# A nanobody against a Lactobacillaceae phosphoesterase, one mutation at a time

Let's begin on the surface the nanobody covered. Our target was a phosphoesterase from Lactobacillaceae, and the site combined largely hydrophobic strand residues with neighbouring loops and helices of more mixed character. Every structure I'll describe was predicted, and every outcome was computed from the modelled interface rather than measured.

The target sequence: MKLLVVSDSHGDRDILVTLADRFTGQVDAFCHCGDSELPADDPVWKNYHVVGGNMDFDSSYPVSQTVTVDGKRIFLTHGHCYGIKQDLTRLALAAREAKADFAFFGHSHELGVVETSGIVFLNPGSISQPRGQYASLGGTFALVTSTGDHTTIEFCTRDGRTIPELTVTYGGKTKHGSKDI

The starting nanobody: EVQLVESGGGVVQPGGSLRLSCAASGFTSDKYIDYWYRQAAGIERELIASIMSPDKTGYVDSVKGRFTISRDNSENTMYLQMNSLRAEDTGLYYCARLDLRKSKVGFGNFEDYTYWGQGTLVTVSS

Co-folded model of the target and the binder:
Amino acid sequence: MKLLVVSDSHGDRDILVTLADRFTGQVDAFCHCGDSELPADDPVWKNYHVVGGNMDFDSSYPVSQTVTVDGKRIFLTHGHCYGIKQDLTRLALAAREAKADFAFFGHSHELGVVETSGIVFLNPGSISQPRGQYASLGGTFALVTSTGDHTTIEFCTRDGRTIPELTVTYGGKTKHGSKDI
Amino acid sequence: EVQLVESGGGVVQPGGSLRLSCAASGFTSDKYIDYWYRQAAGIERELIASIMSPDKTGYVDSVKGRFTISRDNSENTMYLQMNSLRAEDTGLYYCARLDLRKSKVGFGNFEDYTYWGQGTLVTVSS
Repeated sequence: MKLLVVSDSHGDRDILVTLADRFTGQVDAFCHCGDSELPADDPVWKNYHVVGGNMDFDSSYPVSQTVTVDGKRIFLTHGHCYGIKQDLTRLALAAREAKADFAFFGHSHELGVVETSGIVFLNPGSISQPRGQYASLGGTFALVTSTGDHTTIEFCTRDGRTIPELTVTYGGKTKHGSKDI
Repeated sequence: EVQLVESGGGVVQPGGSLRLSCAASGFTSDKYIDYWYRQAAGIERELIASIMSPDKTGYVDSVKGRFTISRDNSENTMYLQMNSLRAEDTGLYYCARLDLRKSKVGFGNFEDYTYWGQGTLVTVSS
């Protein structure tokens, strides 16, 4: 399966349309982790699973949702309710309760990814207002590819080009580079 | 072998200006993100500015419009121009460099692949 993960677009509706147009037919699902600052009934959401962030005042947005794609469970949330700026402990508990394979979140505008206890935790960064260690790379989104036991996370610039230095792979049992320890 | 050395700190009055320098040596990569961090007494080190290229810079809101990060095209020295200094800008200023070829993308502290200077003190007082 292949997923597009984007977050914290802060009123940049045009980039969400561009990503949907470019990646329709190439990904199995689109996820938006909140702080779009768009109405919950905006037509752009026909292409995206979306949640509300702390800057989304439309009460129709869910705080979180669980989405199943190709047998994989995705816990989608913004993160502002889970203290993610301190650590991931509360988010991890919620993701485990949801039996998630993936937890996608935003809020910090800081891209990152970690795998722990069989769950991939991903923040795609902000597509519009990046912060933190990688902010000078500009706005980002992520592509998640899961094939068998392998999961690859790619971070992309707004123009859709992969940042190869930030590509991460988890899982797999191979002759060399195995993670079966 | 790799080294970052800050200089240019000192005492300045509110509204004044300082230019910090960070000399880099021993680095063999060509893909870096360079940073300025500051640490006030009793507070965690905070990122204030970052640069990848002349048109790819980032700032925290508290310094936007007052501070400018830059890098020499010879890539041995980066700078922080600090204007309109305030008392709350007092602190120890560190330069840092991330080698993108060696970075591990994660959460929390990424310091395993970030190189740090020893810091230069900036005091803003009347």

Numbering runs sequentially along each chain, without an antibody scheme. At the start, the binder's CDR1 lay against target Gln133, Tyr134, Leu137 and Glu165, CDR2 met Leu137, and CDR3 extended onto the strands. Each round put one mutation into the best design so far, which I'll call the template.

## Round 1: M52F

When M52F was introduced into the starting design, predicted binding improved. In CDR2, both methionine and phenylalanine rested against target Leu137, so the rigid ring may simply have been a better hydrophobic partner. Although binder Val105 lost contact with target Val168, Phe52 went into the template.

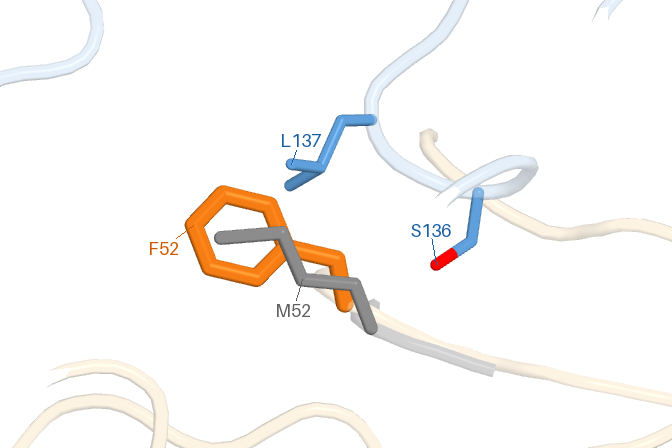
M52F beside target Ser136 and Leu137, with the old side chain gray, the new one orange and target residues blue. Here and below, any dashes link polar atoms that lie close in one sampled model; the description keeps to bonds found in a majority of the models.

## Round 2: R101D

We introduced R101D, and what we got was a decline in predicted binding. Arg101 in CDR3 had formed a salt bridge with target Glu165, whereas aspartate hardly reached it. Replacing an attractive charge with a repulsive one was the likely cost, and Arg101 stayed.

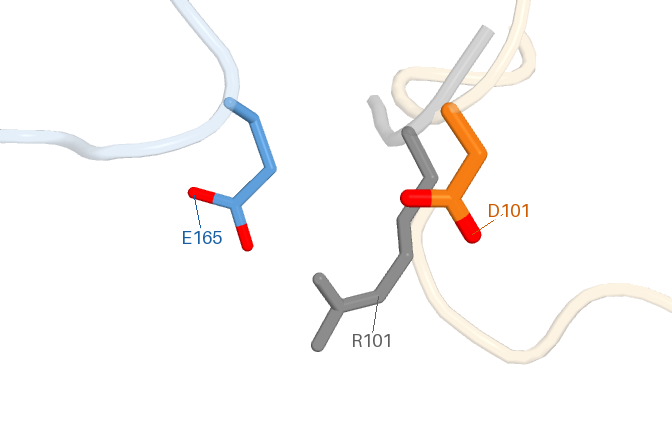
R101D shown with target Glu165.

## Round 3: S50T

Computed affinity following S50T, with the template as reference, was maintained. Ser50 in CDR2 had only grazed target Ser136. Threonine pressed against it and made a hydrogen bond, and the backbone of binder Phe52 bonded to it too. Perhaps those bonds only repaid the cost of displacing water. We kept Ser50.

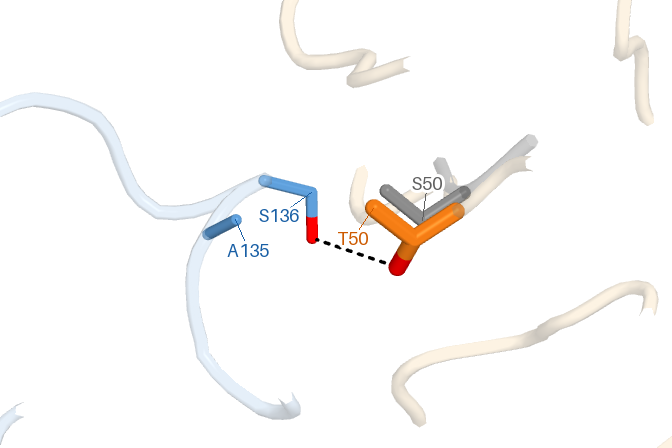
S50T near target Ala135 and Ser136.

## Round 4: I33W

My read on I33W, from the prediction, was a large loss in affinity. Ile33 in CDR1 had nestled against target Tyr134 and Leu137. With tryptophan, the binder could not be placed reliably, so I had no new contacts to interpret. The bulky ring plausibly did not fit, and Ile33 remained.

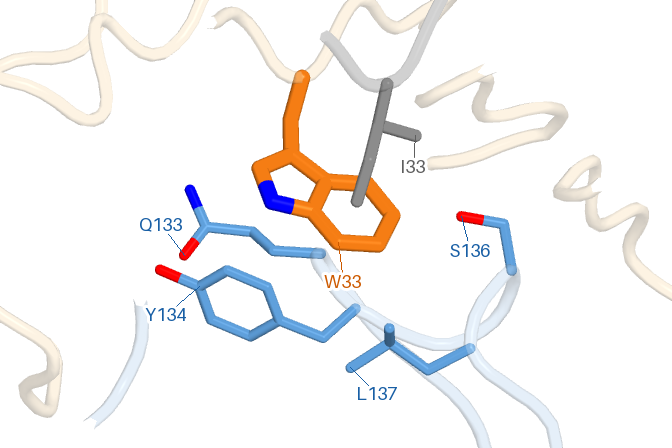
I33W with target Gln133, Tyr134, Ser136 and Leu137.

## Round 5: S103H

The predicted binding outcome for S103H, compared with the template, was a large gain. Ser103 in CDR3 had hydrogen-bonded to target Tyr134. Histidine kept a hydrogen bond and also lay against the tyrosine, while binder Leu100 gave up its own contact there. A ring offering both polar and packing interactions seemed to suit this partner, and His103 was carried forward.

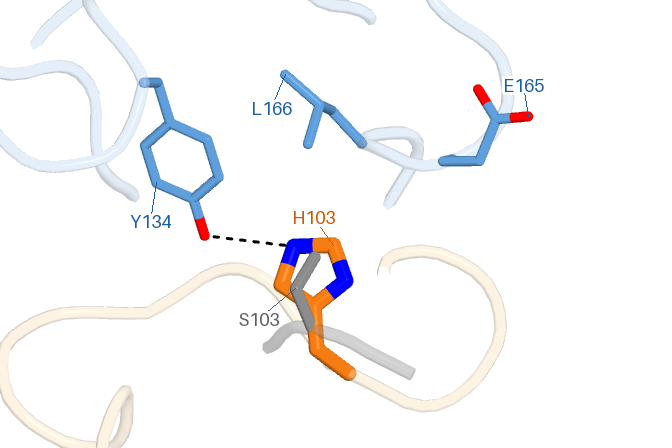
S103H among target Tyr134, Glu165 and Leu166.

## Round 6: G58L

Once the binder underwent G58L, its complex was predicted to form less readily. Gly58 in CDR2 had scarcely met target Ser136. Leucine reached both Ala135 and Ser136, but the binder's framework Leu47 came away from target Gly132. I suspect the added bulk disturbed how the binder sat. The template was unchanged.

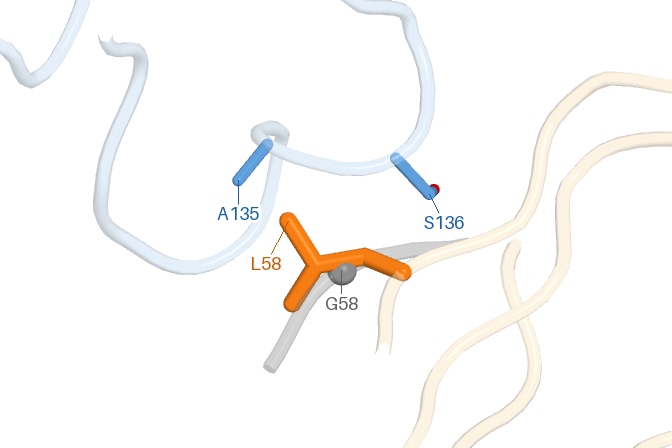
G58L next to target Ala135 and Ser136.

## Round 7: G58S

When G58S went into the template, modelled binding improved. Serine reached target Ala135 and Ser136 as leucine had, this time without costing binder Leu47 its contact. A small side chain apparently filled the space glycine had left without crowding it. Ser58 joined the template.

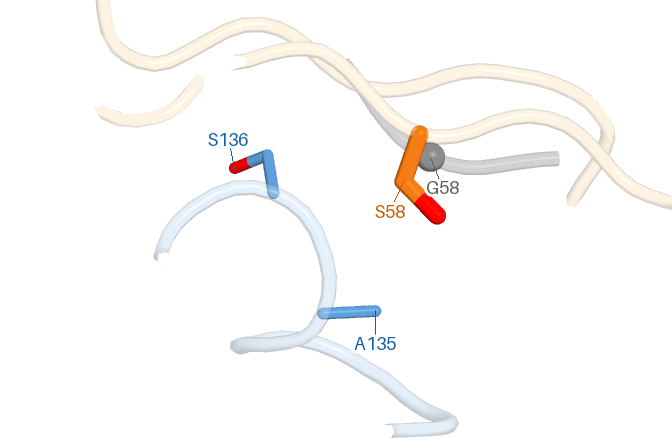
G58S next to target Ala135 and Ser136.

## Round 8: G106D

Introducing G106D gave us no real shift in predicted binding. Gly106 in CDR3 had skimmed target Leu111, Gly112 and Val113, and aspartate made equally faint contact with Val113 and Val114. Binder Leu98 picked up contact with target Tyr134, to no net benefit. The new charge seemed to find no partner, and we kept glycine.

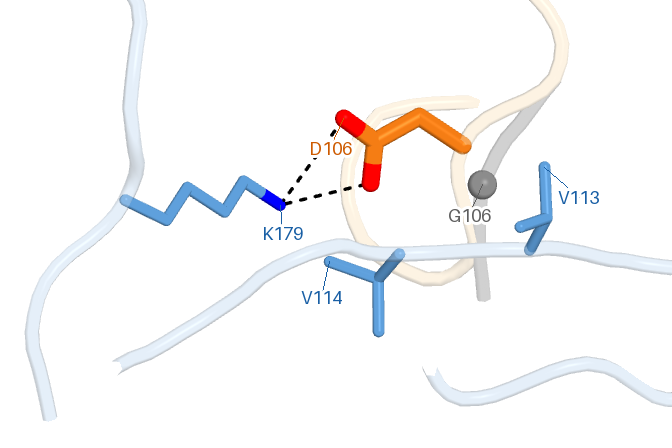
G106D with target Val113, Val114 and Lys179.

## Round 9: F52D

Predicted affinity following F52D fell sharply relative to the template. Phenylalanine had leaned on target Leu137, and aspartate touched both Leu137 and Ser136. So contact survived, but the chemistry changed: a carboxylate is costly to strip of water, and leucine offers it nothing in return. That would explain why both hydrophobic residues did better here. Phe52 stayed.

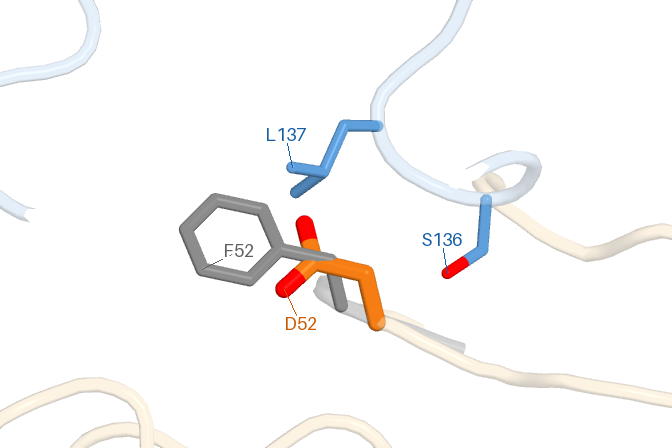
F52D beside target Ser136 and Leu137.

## Round 10: I51T

My read on I51T was probably no real difference in computed affinity. Isoleucine and threonine at this CDR2 position each just brushed target Ser136, so there was presumably little interaction to gain or lose. The template retained Ile51.

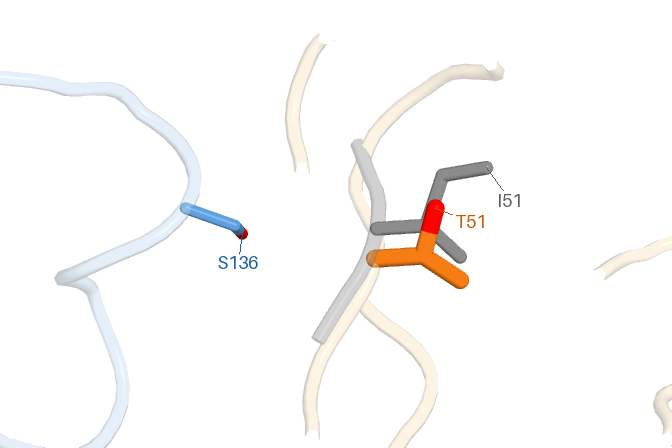
I51T shown with target Ser136.

## Round 11: S58V

The modelled binding outcome for S58V, against the template, was a wash. Valine sat against target Ala135 and Ser136 just as serine had. Because valine has no hydroxyl, this suggested that compact size mattered more than polarity here. We continued with Ser58.

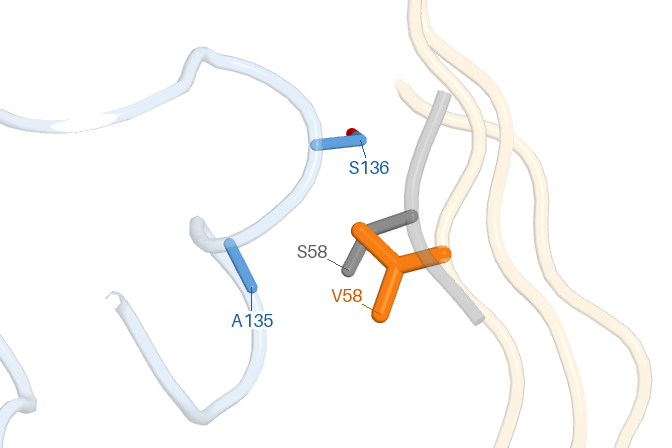
S58V alongside target Ala135 and Ser136.

## Round 12: K56L

With K56L in the binder, the complex was expected to form less readily. Lys56 in CDR2 had made only glancing contact with target Ser136, Leu137 and Thr157. Leucine settled onto target Leu137 and Ile163, and binder Asp55 gained a salt bridge with target Arg161.

But notice what happened nearby. Binder Ile33 lost target Leu137. At target Gln133, binder Tyr35 traded its packing and its bond to the backbone for a different hydrogen bond, while binder Leu98 moved into contact. I inferred that disturbing CDR1 outweighed the additions. Lys56 was retained.

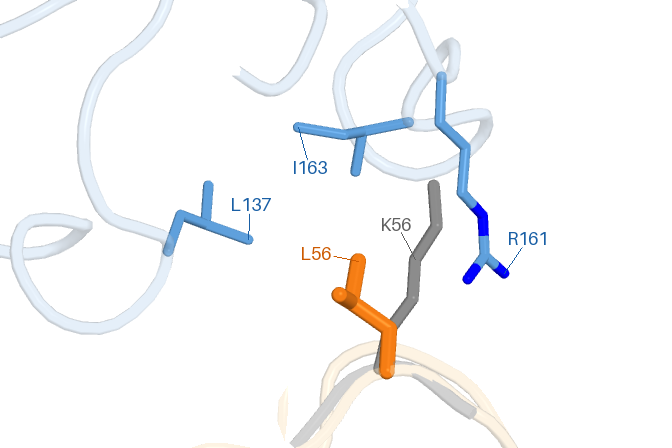
K56L with target Leu137, Arg161 and Ile163, the old binder laid onto the new pose.

## Round 13: I33A

When I33A was introduced, predicted binding was greatly weakened. Where isoleucine had engaged target Tyr134 and Leu137, alanine held no consistent contact, and binder Arg101 also lost its salt bridge with target Glu165. A methyl group was probably too short to anchor this part of the interface, and Ile33 stayed.

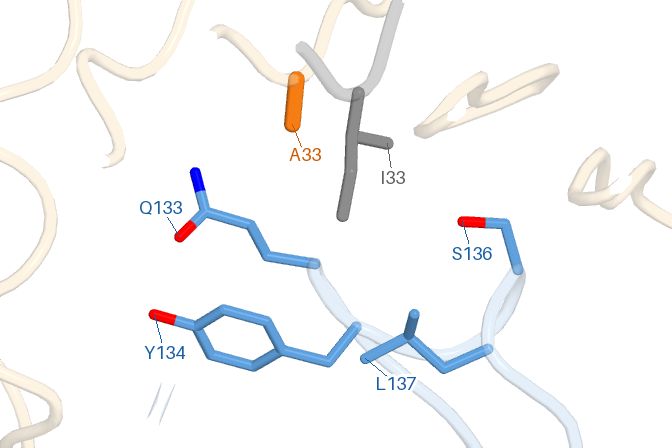
I33A with target Gln133, Tyr134, Ser136 and Leu137.

## Round 14: S58R

We introduced S58R and got a decline in computed binding. Arginine preserved serine's contacts with target Ala135 and Ser136 and added a hydrogen bond to the Ala135 backbone. The contacts alone didn't explain the loss, though it echoed leucine in suggesting a size limit. We kept Ser58.

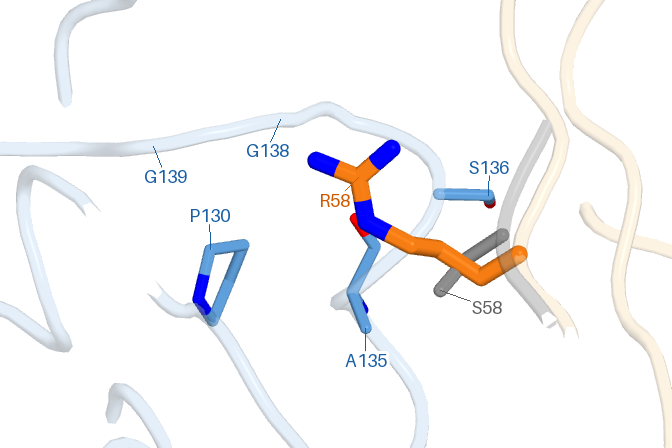
S58R among target Pro130, Ala135, Ser136, Gly138 and Gly139.

## Round 15: F107M

Modelled affinity following F107M increased over the template's. Phe107 in CDR3 had occupied a mostly hydrophobic patch formed by target Leu88, Phe105, Gly112, Val113, Val114 and Asn123. Methionine covered the same patch, with Phe121 in place of Asn123.

Alongside it, binder Lys104 gained contact with target Val168, and binder Gly106 made a backbone-to-backbone hydrogen bond with target Val113. The flexible side chain may have let the loop settle closer to the strand. Met107 entered the template.

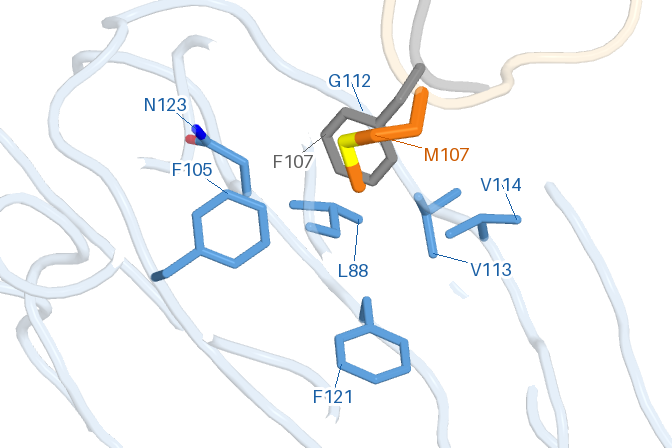
F107M amid target Leu88, Phe105, Gly112, Val113, Val114, Phe121 and Asn123.

## Round 16: I33N

My read on I33N was a large loss in predicted affinity. Isoleucine's contacts with target Tyr134 and Leu137 gave way to a model with no trustworthy binding position. Asparagine is fairly close to isoleucine in size, so its polarity was the likelier problem. Ile33 remained in the template.

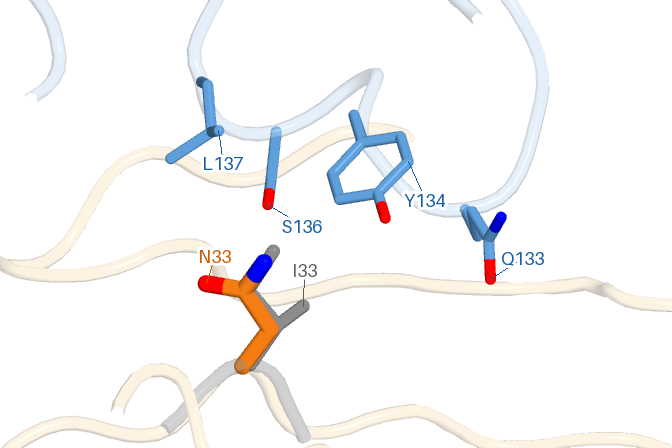
I33N with target Gln133, Tyr134, Ser136 and Leu137, the variant laid onto the earlier design's pose.

## Round 17: F110M

The computed binding outcome for F110M was about even with the template. Phenylalanine and methionine at this CDR3 position both lay against target Gln133, suggesting that the contact did not require an aromatic ring. Phe110 stayed.

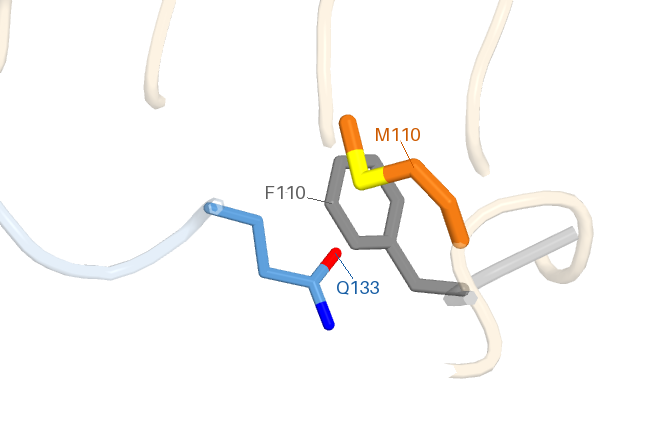
F110M beside target Gln133.

## Round 18: H103R

After the binder underwent H103R, its complex was predicted to form far less readily. Arginine still hydrogen-bonded to target Tyr134 but lacked histidine's packing against it. Binder Leu100 returned to that tyrosine, while binder Lys104 lost target Val168. As with serine, a hydrogen bond alone seemed a poor substitute for the ring's fit, and we kept His103.

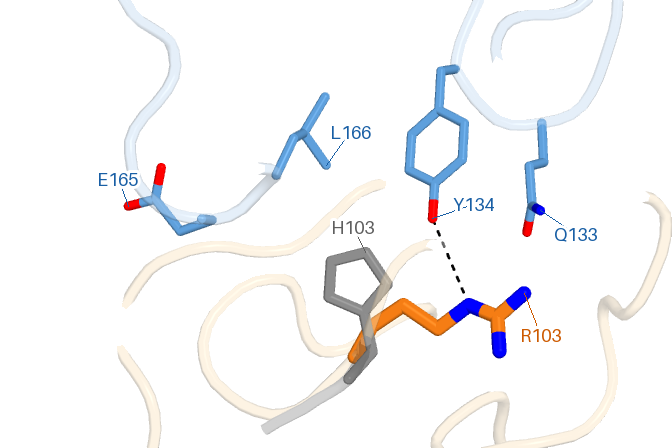
H103R among target Gln133, Tyr134, Glu165 and Leu166.

## What this target wants from a binder

The best design overall carried M52F+G58S+S103H+F107M. It had a confidently modelled interface and was predicted to bind far better than the start.

Its sequence: EVQLVESGGGVVQPGGSLRLSCAASGFTSDKYIDYWYRQAAGIERELIASIFSPDKTSYVDSVKGRFTISRDNSENTMYLQMNSLRAEDTGLYYCARLDLRKHKVGMGNFEDYTYWGQGTLVTVSS

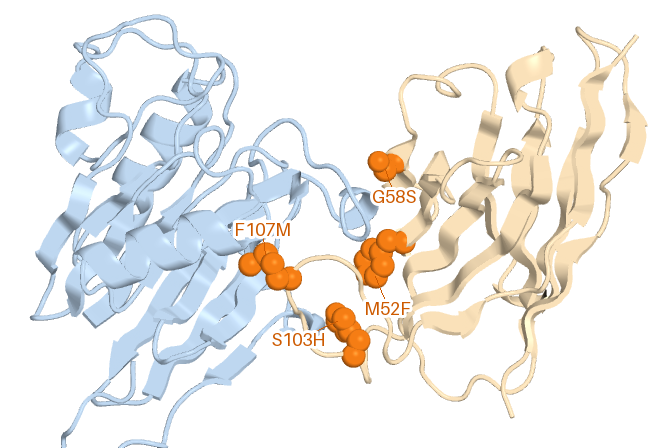
The whole final complex, with the target pale blue, the binder pale orange and side chains that differ from the start as orange spheres.

So what should you take away? The predictions favored a close fit around target Tyr134 and Leu137. Binder position 33 did best with the medium-sized, hydrophobic isoleucine, position 52 with phenylalanine, and position 103 with histidine, which both bonded to the tyrosine and lay against it. Next door, target Ala135 and Ser136 suited a compact serine or valine at binder position 58.

Elsewhere in CDR3, the predictions favored flexible, hydrophobic methionine at 107 against the target's strands, and positively charged arginine at 101 opposite target Glu165. The substitutions tried at binder positions 50, 51, 106 and 110 made little difference.

They argued against aspartate at binder positions 52 and 101, bulk at 58, leucine at 56, arginine at 103, and a much larger, much smaller or polar residue at 33. Extra contacts alone did not ensure better predicted binding: the favored side chains appeared to match their patch of target in both size and chemistry.